Client: The target is an HTH luxR-type domain-containing protein from Actinoplanes.

Target sequence: MTGYNVRERVYVTPAQQEVLRLLAEGDTDQEIAATLGVSKGTVETHIKALRWALTACNRTHVVARGYQEGLLPTDRKVTS

Starting minibinder: MSERELRKAIVRLLAELPPGSIELIRRLQELKGEVESPEAGRRVLLEIADDFAEAGEPEDAAMARELAAS

Backbone model:
Amino acid sequence: MTGYNVRERVYVTPAQQEVLRLLAEGDTDQEIAATLGVSKGTVETHIKALRWALTACNRTHVVARGYQEGLLPTDRKVTS
Amino acid sequence: MSERELRKAIVRLLAELPPGSIELIRRLQELKGEVESPEAGRRVLLEIADDFAEAGEPEDAAMARELAAS
């Protein structure tokens, strides 16, 4: 092992995955709450967990990290 | 294109492509030109830039700010 750097896939719960997907669609916390049938506070708790799991400090960064970690479905990228 | 769709596309591109790459710059400029309101496009870019700056991503933040100003 050429260092202490161990890359491990980021894991989130199924509920957190759904919140992440909806964040990536641009939904507000209120819209996410309505879609999932939970309170806005529950959504905020899920987002806090996502920030921790993805080492992100805000919801925009969570979404970016979600793409980078392969947790979000991507269309074909133009870059090859 | 709506502000929601624009925000989604910008965040995805910034996440997927290296900051400063020619393709990233070109794709962001194309998206900015597709919004129905230049003011909405600028606002979305500045909001994203602020979020990335807060997150410690100064290169992505700078790109978004420069595009918002252009």

All structures and binding outcomes here are computed predictions, not measurements.

What does Ala15→Ile/Asp51→Phe/Glu54→Asp do to the binder? Ala15 touches target Ala64, Tyr67 and Gln68; Asp51 hydrogen-bonds to target Asn58 and Thr60; Glu54 meets target Cys57 and Asn58.

Consultant: It is predicted to be very damaging, with no reliable placement on the target. Crowding at 15 or lost hydrogen bonding at 51 could be responsible.

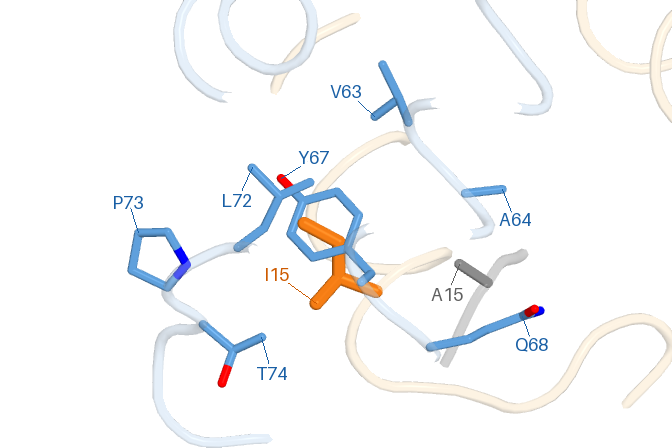
Ala15→Ile overlaid on the earlier pose near target Ala64, Tyr67 and Gln68, with the old side chain gray, the new orange and target residues blue. In every panel, a dashed line is a polar contact in that particular model; the text counts only contacts that most of the models share.

Client: And Ala15→Arg/Glu16→Thr/Asp51→Val? Besides the same Ala15 and Asp51 contacts, this involves Glu16, against target Thr74.

Consultant: Predicted binding is much weaker, and the pose is uncertain. Arginine may need more room than alanine's site offers, and valine's side chain cannot hydrogen-bond.

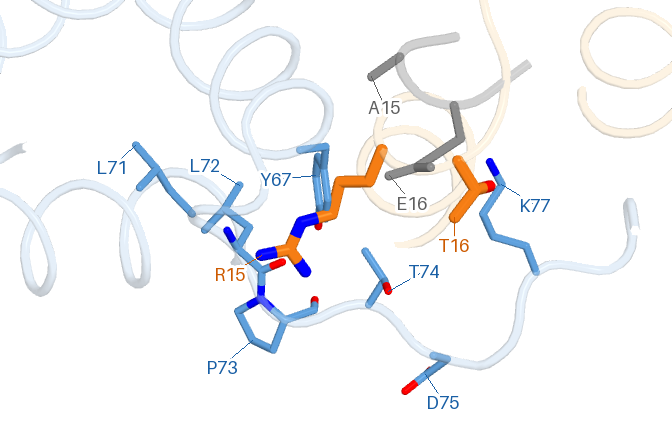
Ala15→Arg/Glu16→Thr overlaid on the earlier pose near target Tyr67 and Thr74.

Client: What about Val11→Tyr/Asp51→Asn/Glu54→Phe? Val11 rests on target Val63 and Ala64, while the other two bond to target Asn58.

Consultant: This candidate scores far below the start and finds no convincing pose. Tyrosine may overfill valine's hydrophobic spot, though the replacements cannot be judged separately.

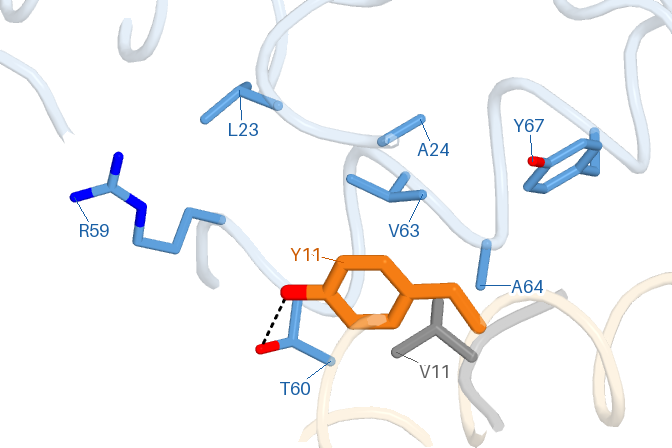
Val11→Tyr near target Thr60, Val63 and Ala64.

Client: Binder Arg4 touches target Glu25 and Gly26 and forms salt bridges with target Asp27 and Glu31. How does Arg4→His fare?

Consultant: The modelled interaction gets weaker. Histidine touches target Gly26 and hydrogen-bonds to Glu25's backbone, but the salt bridges vanish. Short and mostly neutral, it probably suits this acidic patch less well.

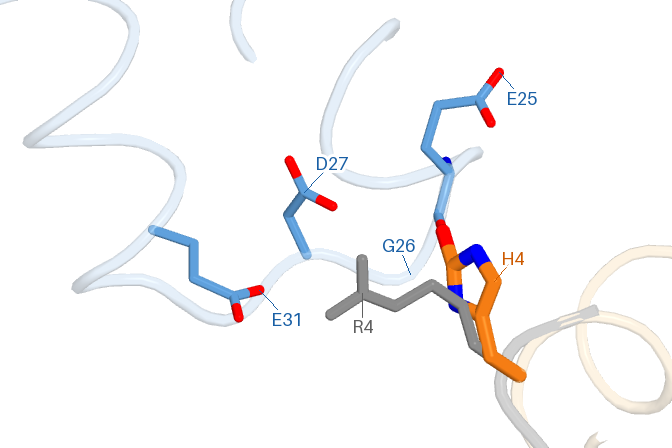
Arg4→His beside target Glu25, Gly26, Asp27 and Glu31.

Client: And Lys8→Met? The lysine lies against target Ala24 and Glu25, forming a salt bridge with the latter.

Consultant: Predicted binding is stronger, making this the current lead. Methionine gives up the salt bridge but covers target Ala24, Glu25 and Gly26, and binder Val11 now reaches target Thr60. Flexible, nonpolar packing seems worth more here than the charge pair.

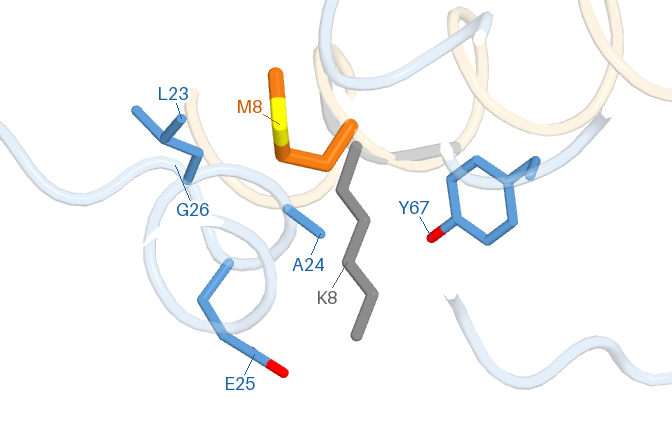
Lys8→Met beside target Ala24, Glu25 and Gly26.

Client: What of Met8→Lys/Glu16→Thr/Gln29→Phe? Met8 covers that patch, Glu16 now leans on target Tyr67, and binder Gln29 has no lasting target contact.

Consultant: It scores below the current lead. Lysine regains the salt bridge but loses target Ala24 and Gly26, and binder Arg4 loses a hydrogen bond to Gly26's backbone. Thr16 still meets target Tyr67, and Phe29 stays off the interface. Losing methionine is a plausible cause, though not isolated here.

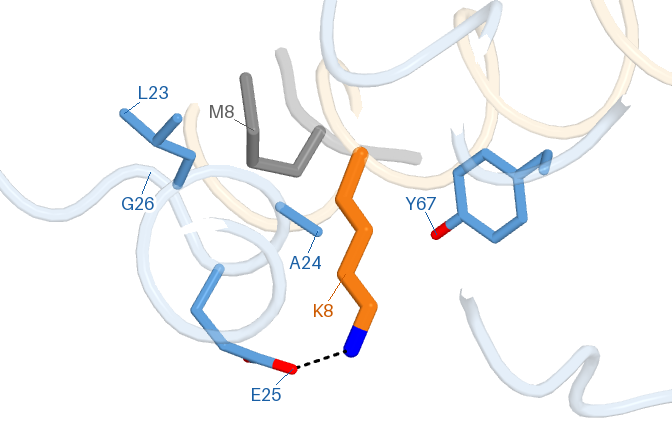
Met8→Lys beside target Ala24, Glu25 and Gly26.

Client: Binder Phe52 sits against target Thr60 and Ala64. What happens with Phe52→Leu?

Consultant: That is predicted to be very harmful. Leucine makes no consistent target contact, binder Val11 leaves target Thr60, and binder Ala15 loses its backbone hydrogen bond to target Gln68. The ring's reach probably helps seat the whole interface.

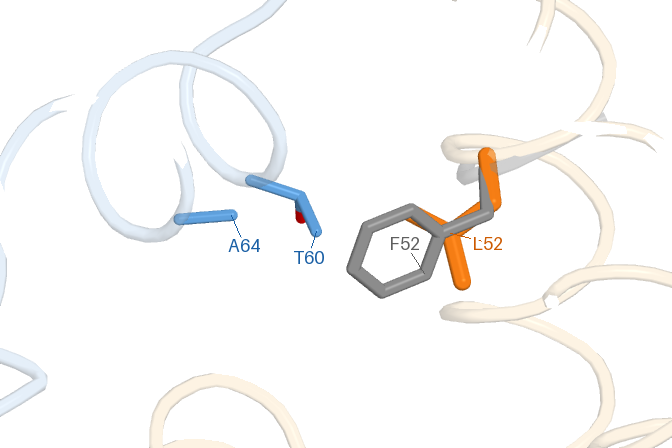
Phe52→Leu near target Thr60 and Ala64.

Client: And Arg4→Glu? The arginine bonds to the backbone of target Gly26 and pairs with target Asp27 and Glu31.

Consultant: The modelled interaction gets far weaker. Glutamate holds no target contact, and the same Val11 and Ala15 contacts disappear. Repulsion by the acidic patch would explain why it fares worse than histidine.

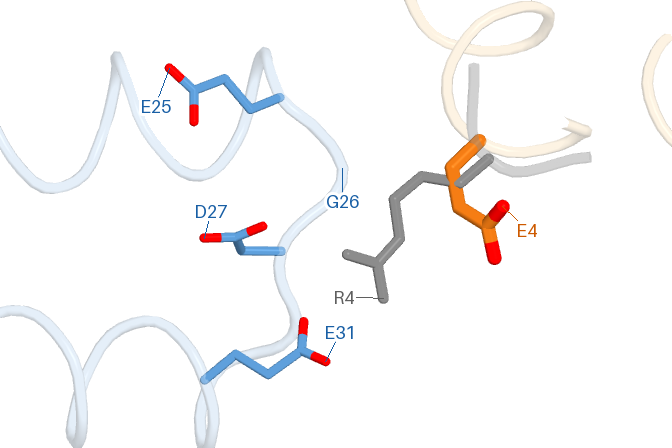
Arg4→Glu near target Gly26, Asp27 and Glu31.

Client: What about Ile22→Ala/Leu28→Ala? Both lie in the binder's second helix, without steady target contact.

Consultant: The pair is predicted to be advantageous and joins Met8 in the current lead. Neither alanine engages the target. Binder Arg12 gains packing with target Asp75, and binder Glu57 with target His61, while binder Asp51 loses packing with target Asn58. The helices may settle differently, but the contacts offer no clear explanation.

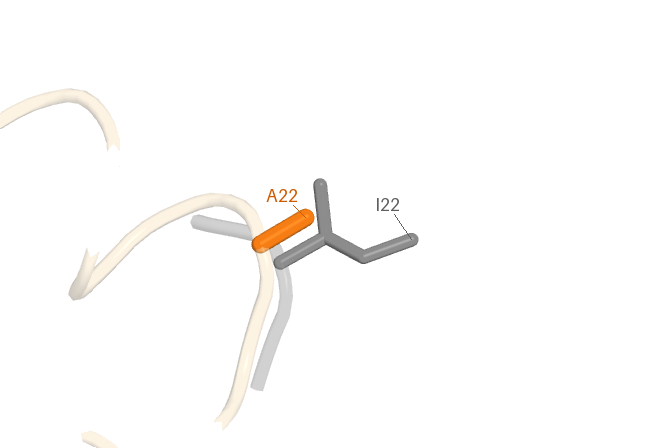
Ile22→Ala, with no target residue near enough to draw.

Client: How about Arg12→Thr/Asp51→Lys/Glu57→Arg? Arg12 lies on target Tyr67 and Asp75, Asp51 bonds to target Asn58 and Thr60, and Glu57 to target His61.

Consultant: It falls far below the current lead in score, with no dependable pose. Reversing the two negative charges may disrupt those hydrogen bonds, and threonine lacks arginine's reach.

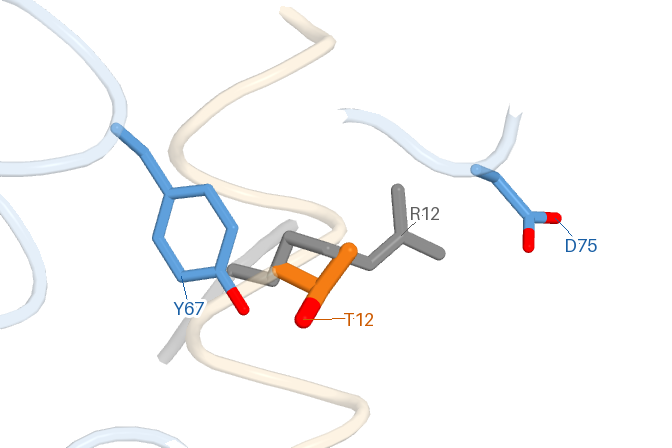
Arg12→Thr overlaid on the earlier pose near target Tyr67 and Asp75.

Client: And Met8→Asn/Arg12→Leu? Met8 spans target Ala24 to Gly26, and Arg12 meets target Tyr67 and Asp75.

Consultant: Predicted binding is far weaker, and the binder's position is unresolved. Both side chains get shorter, so either could lose its packing.

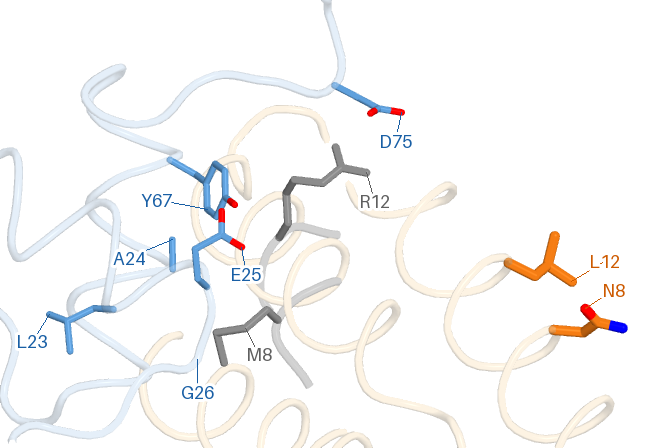
Met8→Asn/Arg12→Leu overlaid on the earlier pose near target Ala24, Glu25, Tyr67 and Asp75.

Client: What does Leu6→Phe/Arg12→Glu/Ala15→Glu do? Leu6 is off the interface, while Arg12 and Ala15 both touch target Tyr67.

Consultant: The combination is predicted to be severely damaging and yields no trustworthy complex. Glu12 might repel target Asp75, and Glu15 might force a charge into a snug site.

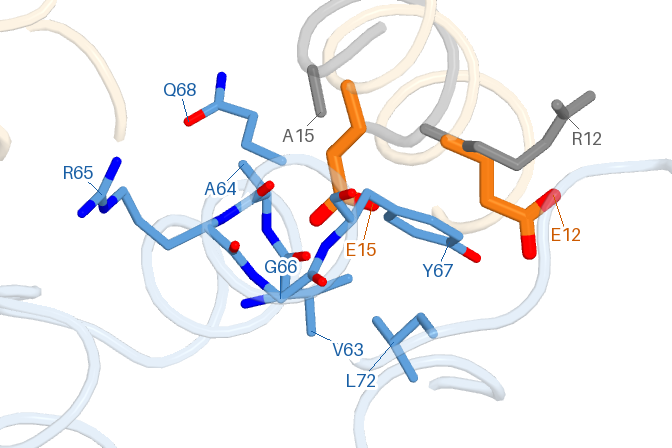
Arg12→Glu/Ala15→Glu overlaid on the earlier pose near target Ala64, Tyr67 and Gln68.

Client: And Met8→His alone, where methionine covers target Ala24, Glu25 and Gly26?

Consultant: The modelled interaction weakens sharply. Histidine touches target Ala24 and Glu25 and bonds to Ala24's backbone, but misses Gly26. Binder Asp51 regains packing on target Asn58, yet binder Val11, Arg12 and Ala15 lose contacts with target Thr60, Asp75 and Gln68, respectively. A rigid polar ring may shift the helix where methionine can adapt.

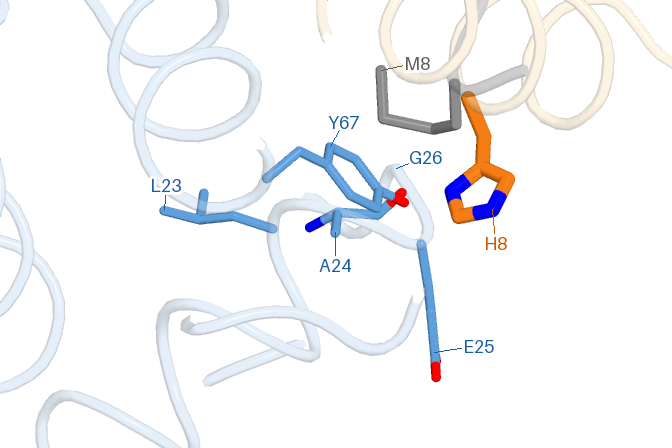
Met8→His beside target Ala24, Glu25 and Gly26.

Client: What about Glu54→Gln/Ala55→Met/Glu57→Val? Glu54 now only grazes target Cys57 and Asn58, while Ala55 and Glu57 contact target His61.

Consultant: It scores far below the current lead, without a credible pose. Methionine could crowd target His61, and valine cannot keep glutamate's hydrogen bond to it.

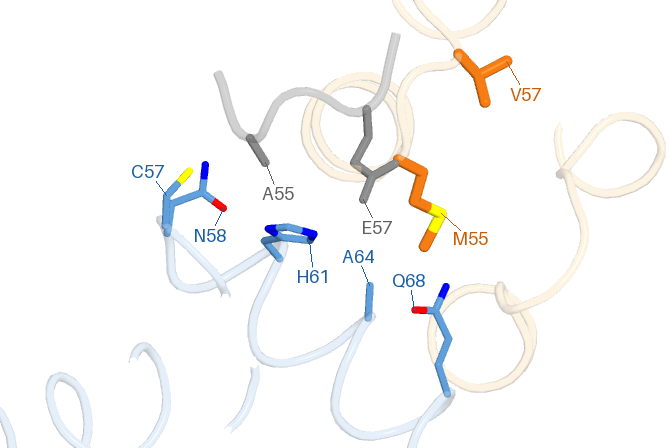
Ala55→Met/Glu57→Val overlaid on the earlier pose near target Asn58 and His61.

Client: And Arg12→Asp/Glu16→Met/Glu54→Ser? Arg12 and Glu16 share target Tyr67, and Glu54 brushes target Cys57 and Asn58.

Consultant: A large drop in binding is predicted, with no settled pose. As with the other replacements at 12, arginine's reach and charge beside target Asp75 are lost, though the accompanying changes could matter too.

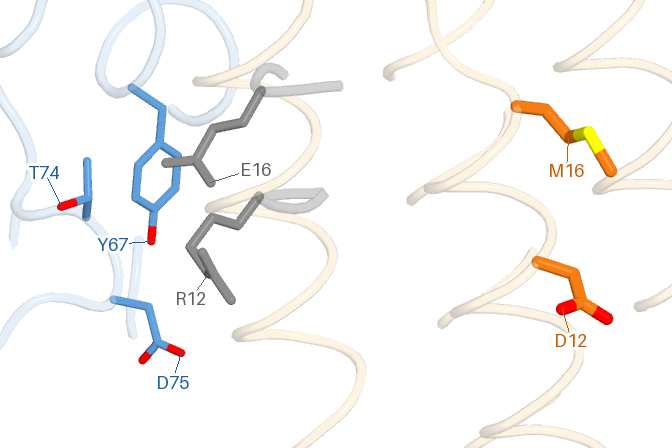
Arg12→Asp/Glu16→Met overlaid on the earlier pose near target Tyr67, Thr74 and Asp75.

Client: Binder Glu39, in the third helix, has no regular target contact. What does Glu39→Ala do?

Consultant: It is predicted to be highly harmful, leaving the pose uncertain. The interface contacts do not explain this.

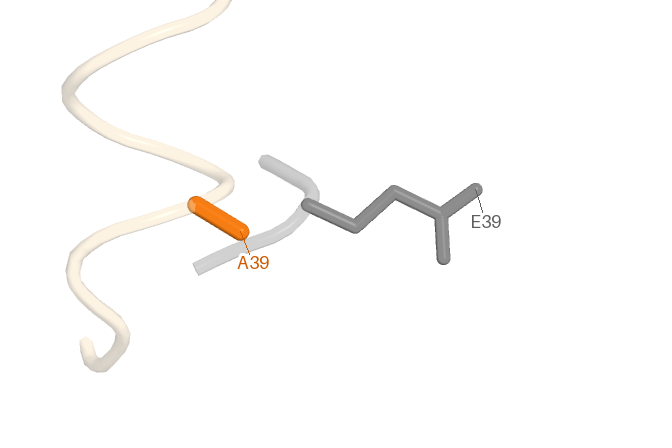
Glu39→Ala, with no target residue within drawing range.

Client: How does Val11→Lys/Ala55→Phe fare? Val11 nestles against target Thr60, Val63 and Ala64, and Ala55 against target His61.

Consultant: The modelled interaction becomes much weaker, with no reliable arrangement. Lysine would put a charge on a largely nonpolar surface, and phenylalanine may be too bulky.

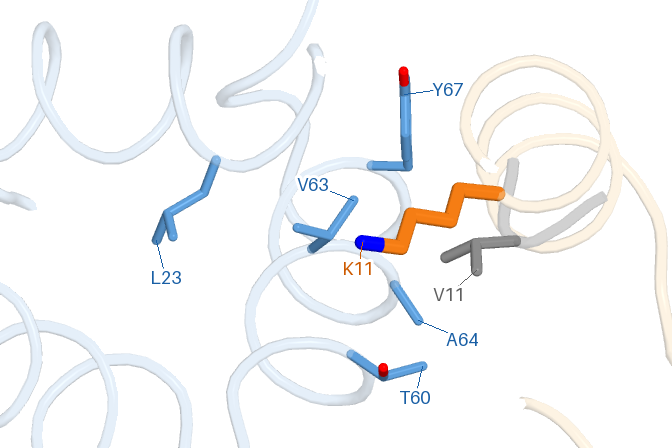
Val11→Lys overlaid on the earlier pose near target Thr60, Val63 and Ala64.

Client: And Leu6→Phe/Ala40→Asp/Gly41→Ala? None of these binder residues steadily touches the target.

Consultant: Together they are predicted to be helpful, giving a new current lead. All remain off the interface, while binder Asp51 recovers its packing on target Asn58. Alanine may stabilize the third helix better than glycine, but no single replacement can be credited.

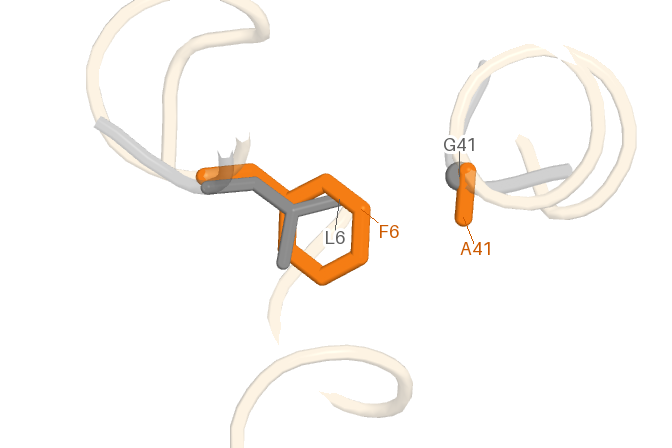
Leu6→Phe/Gly41→Ala, with no target residue close enough to show.

Client: Which design is best overall?

Consultant: That one, carrying Leu6→Phe/Lys8→Met/Ile22→Ala/Leu28→Ala/Ala40→Asp/Gly41→Ala. It scores far above the start, with a confidently predicted interface.

Final sequence: MSEREFRMAIVRLLAELPPGSAELIRRAQELKGEVESPEDARRVLLEIADDFAEAGEPEDAAMARELAAS

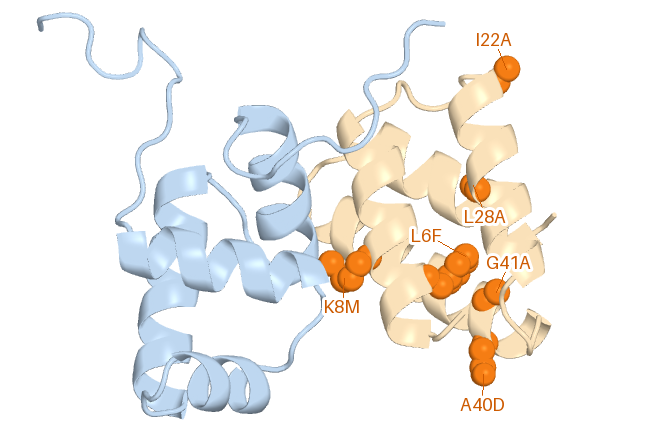
The whole final complex, with the target pale blue, the binder pale orange and side chains that differ from the start as orange spheres.

Client: What does this target want from a binder?

Consultant: The predictions favor an interface carried by the binder's first and third helices. Single replacements support a long positive side chain at 4 for target Asp27 and Glu31, flexible nonpolar methionine at 8 over target Ala24 to Gly26, and an aromatic ring at 52 against target Thr60 and Ala64.

Combined replacements suggest, less firmly, keeping compact Val11 on target Val63 and Ala64, long Arg12 along target Tyr67, and small alanines at 15 and 55. They also favor hydrogen-bonding Asp51 and Glu54 beside target Asn58, and Glu57 beside target His61.

The predictions disfavor negative charge at 4, histidine at 4 or 8, leucine at 52, and probably bulk or charge at 11, 15 and 55. Positions away from the target also need care: some combinations there improve predicted binding, whereas Glu39→Ala greatly weakens it.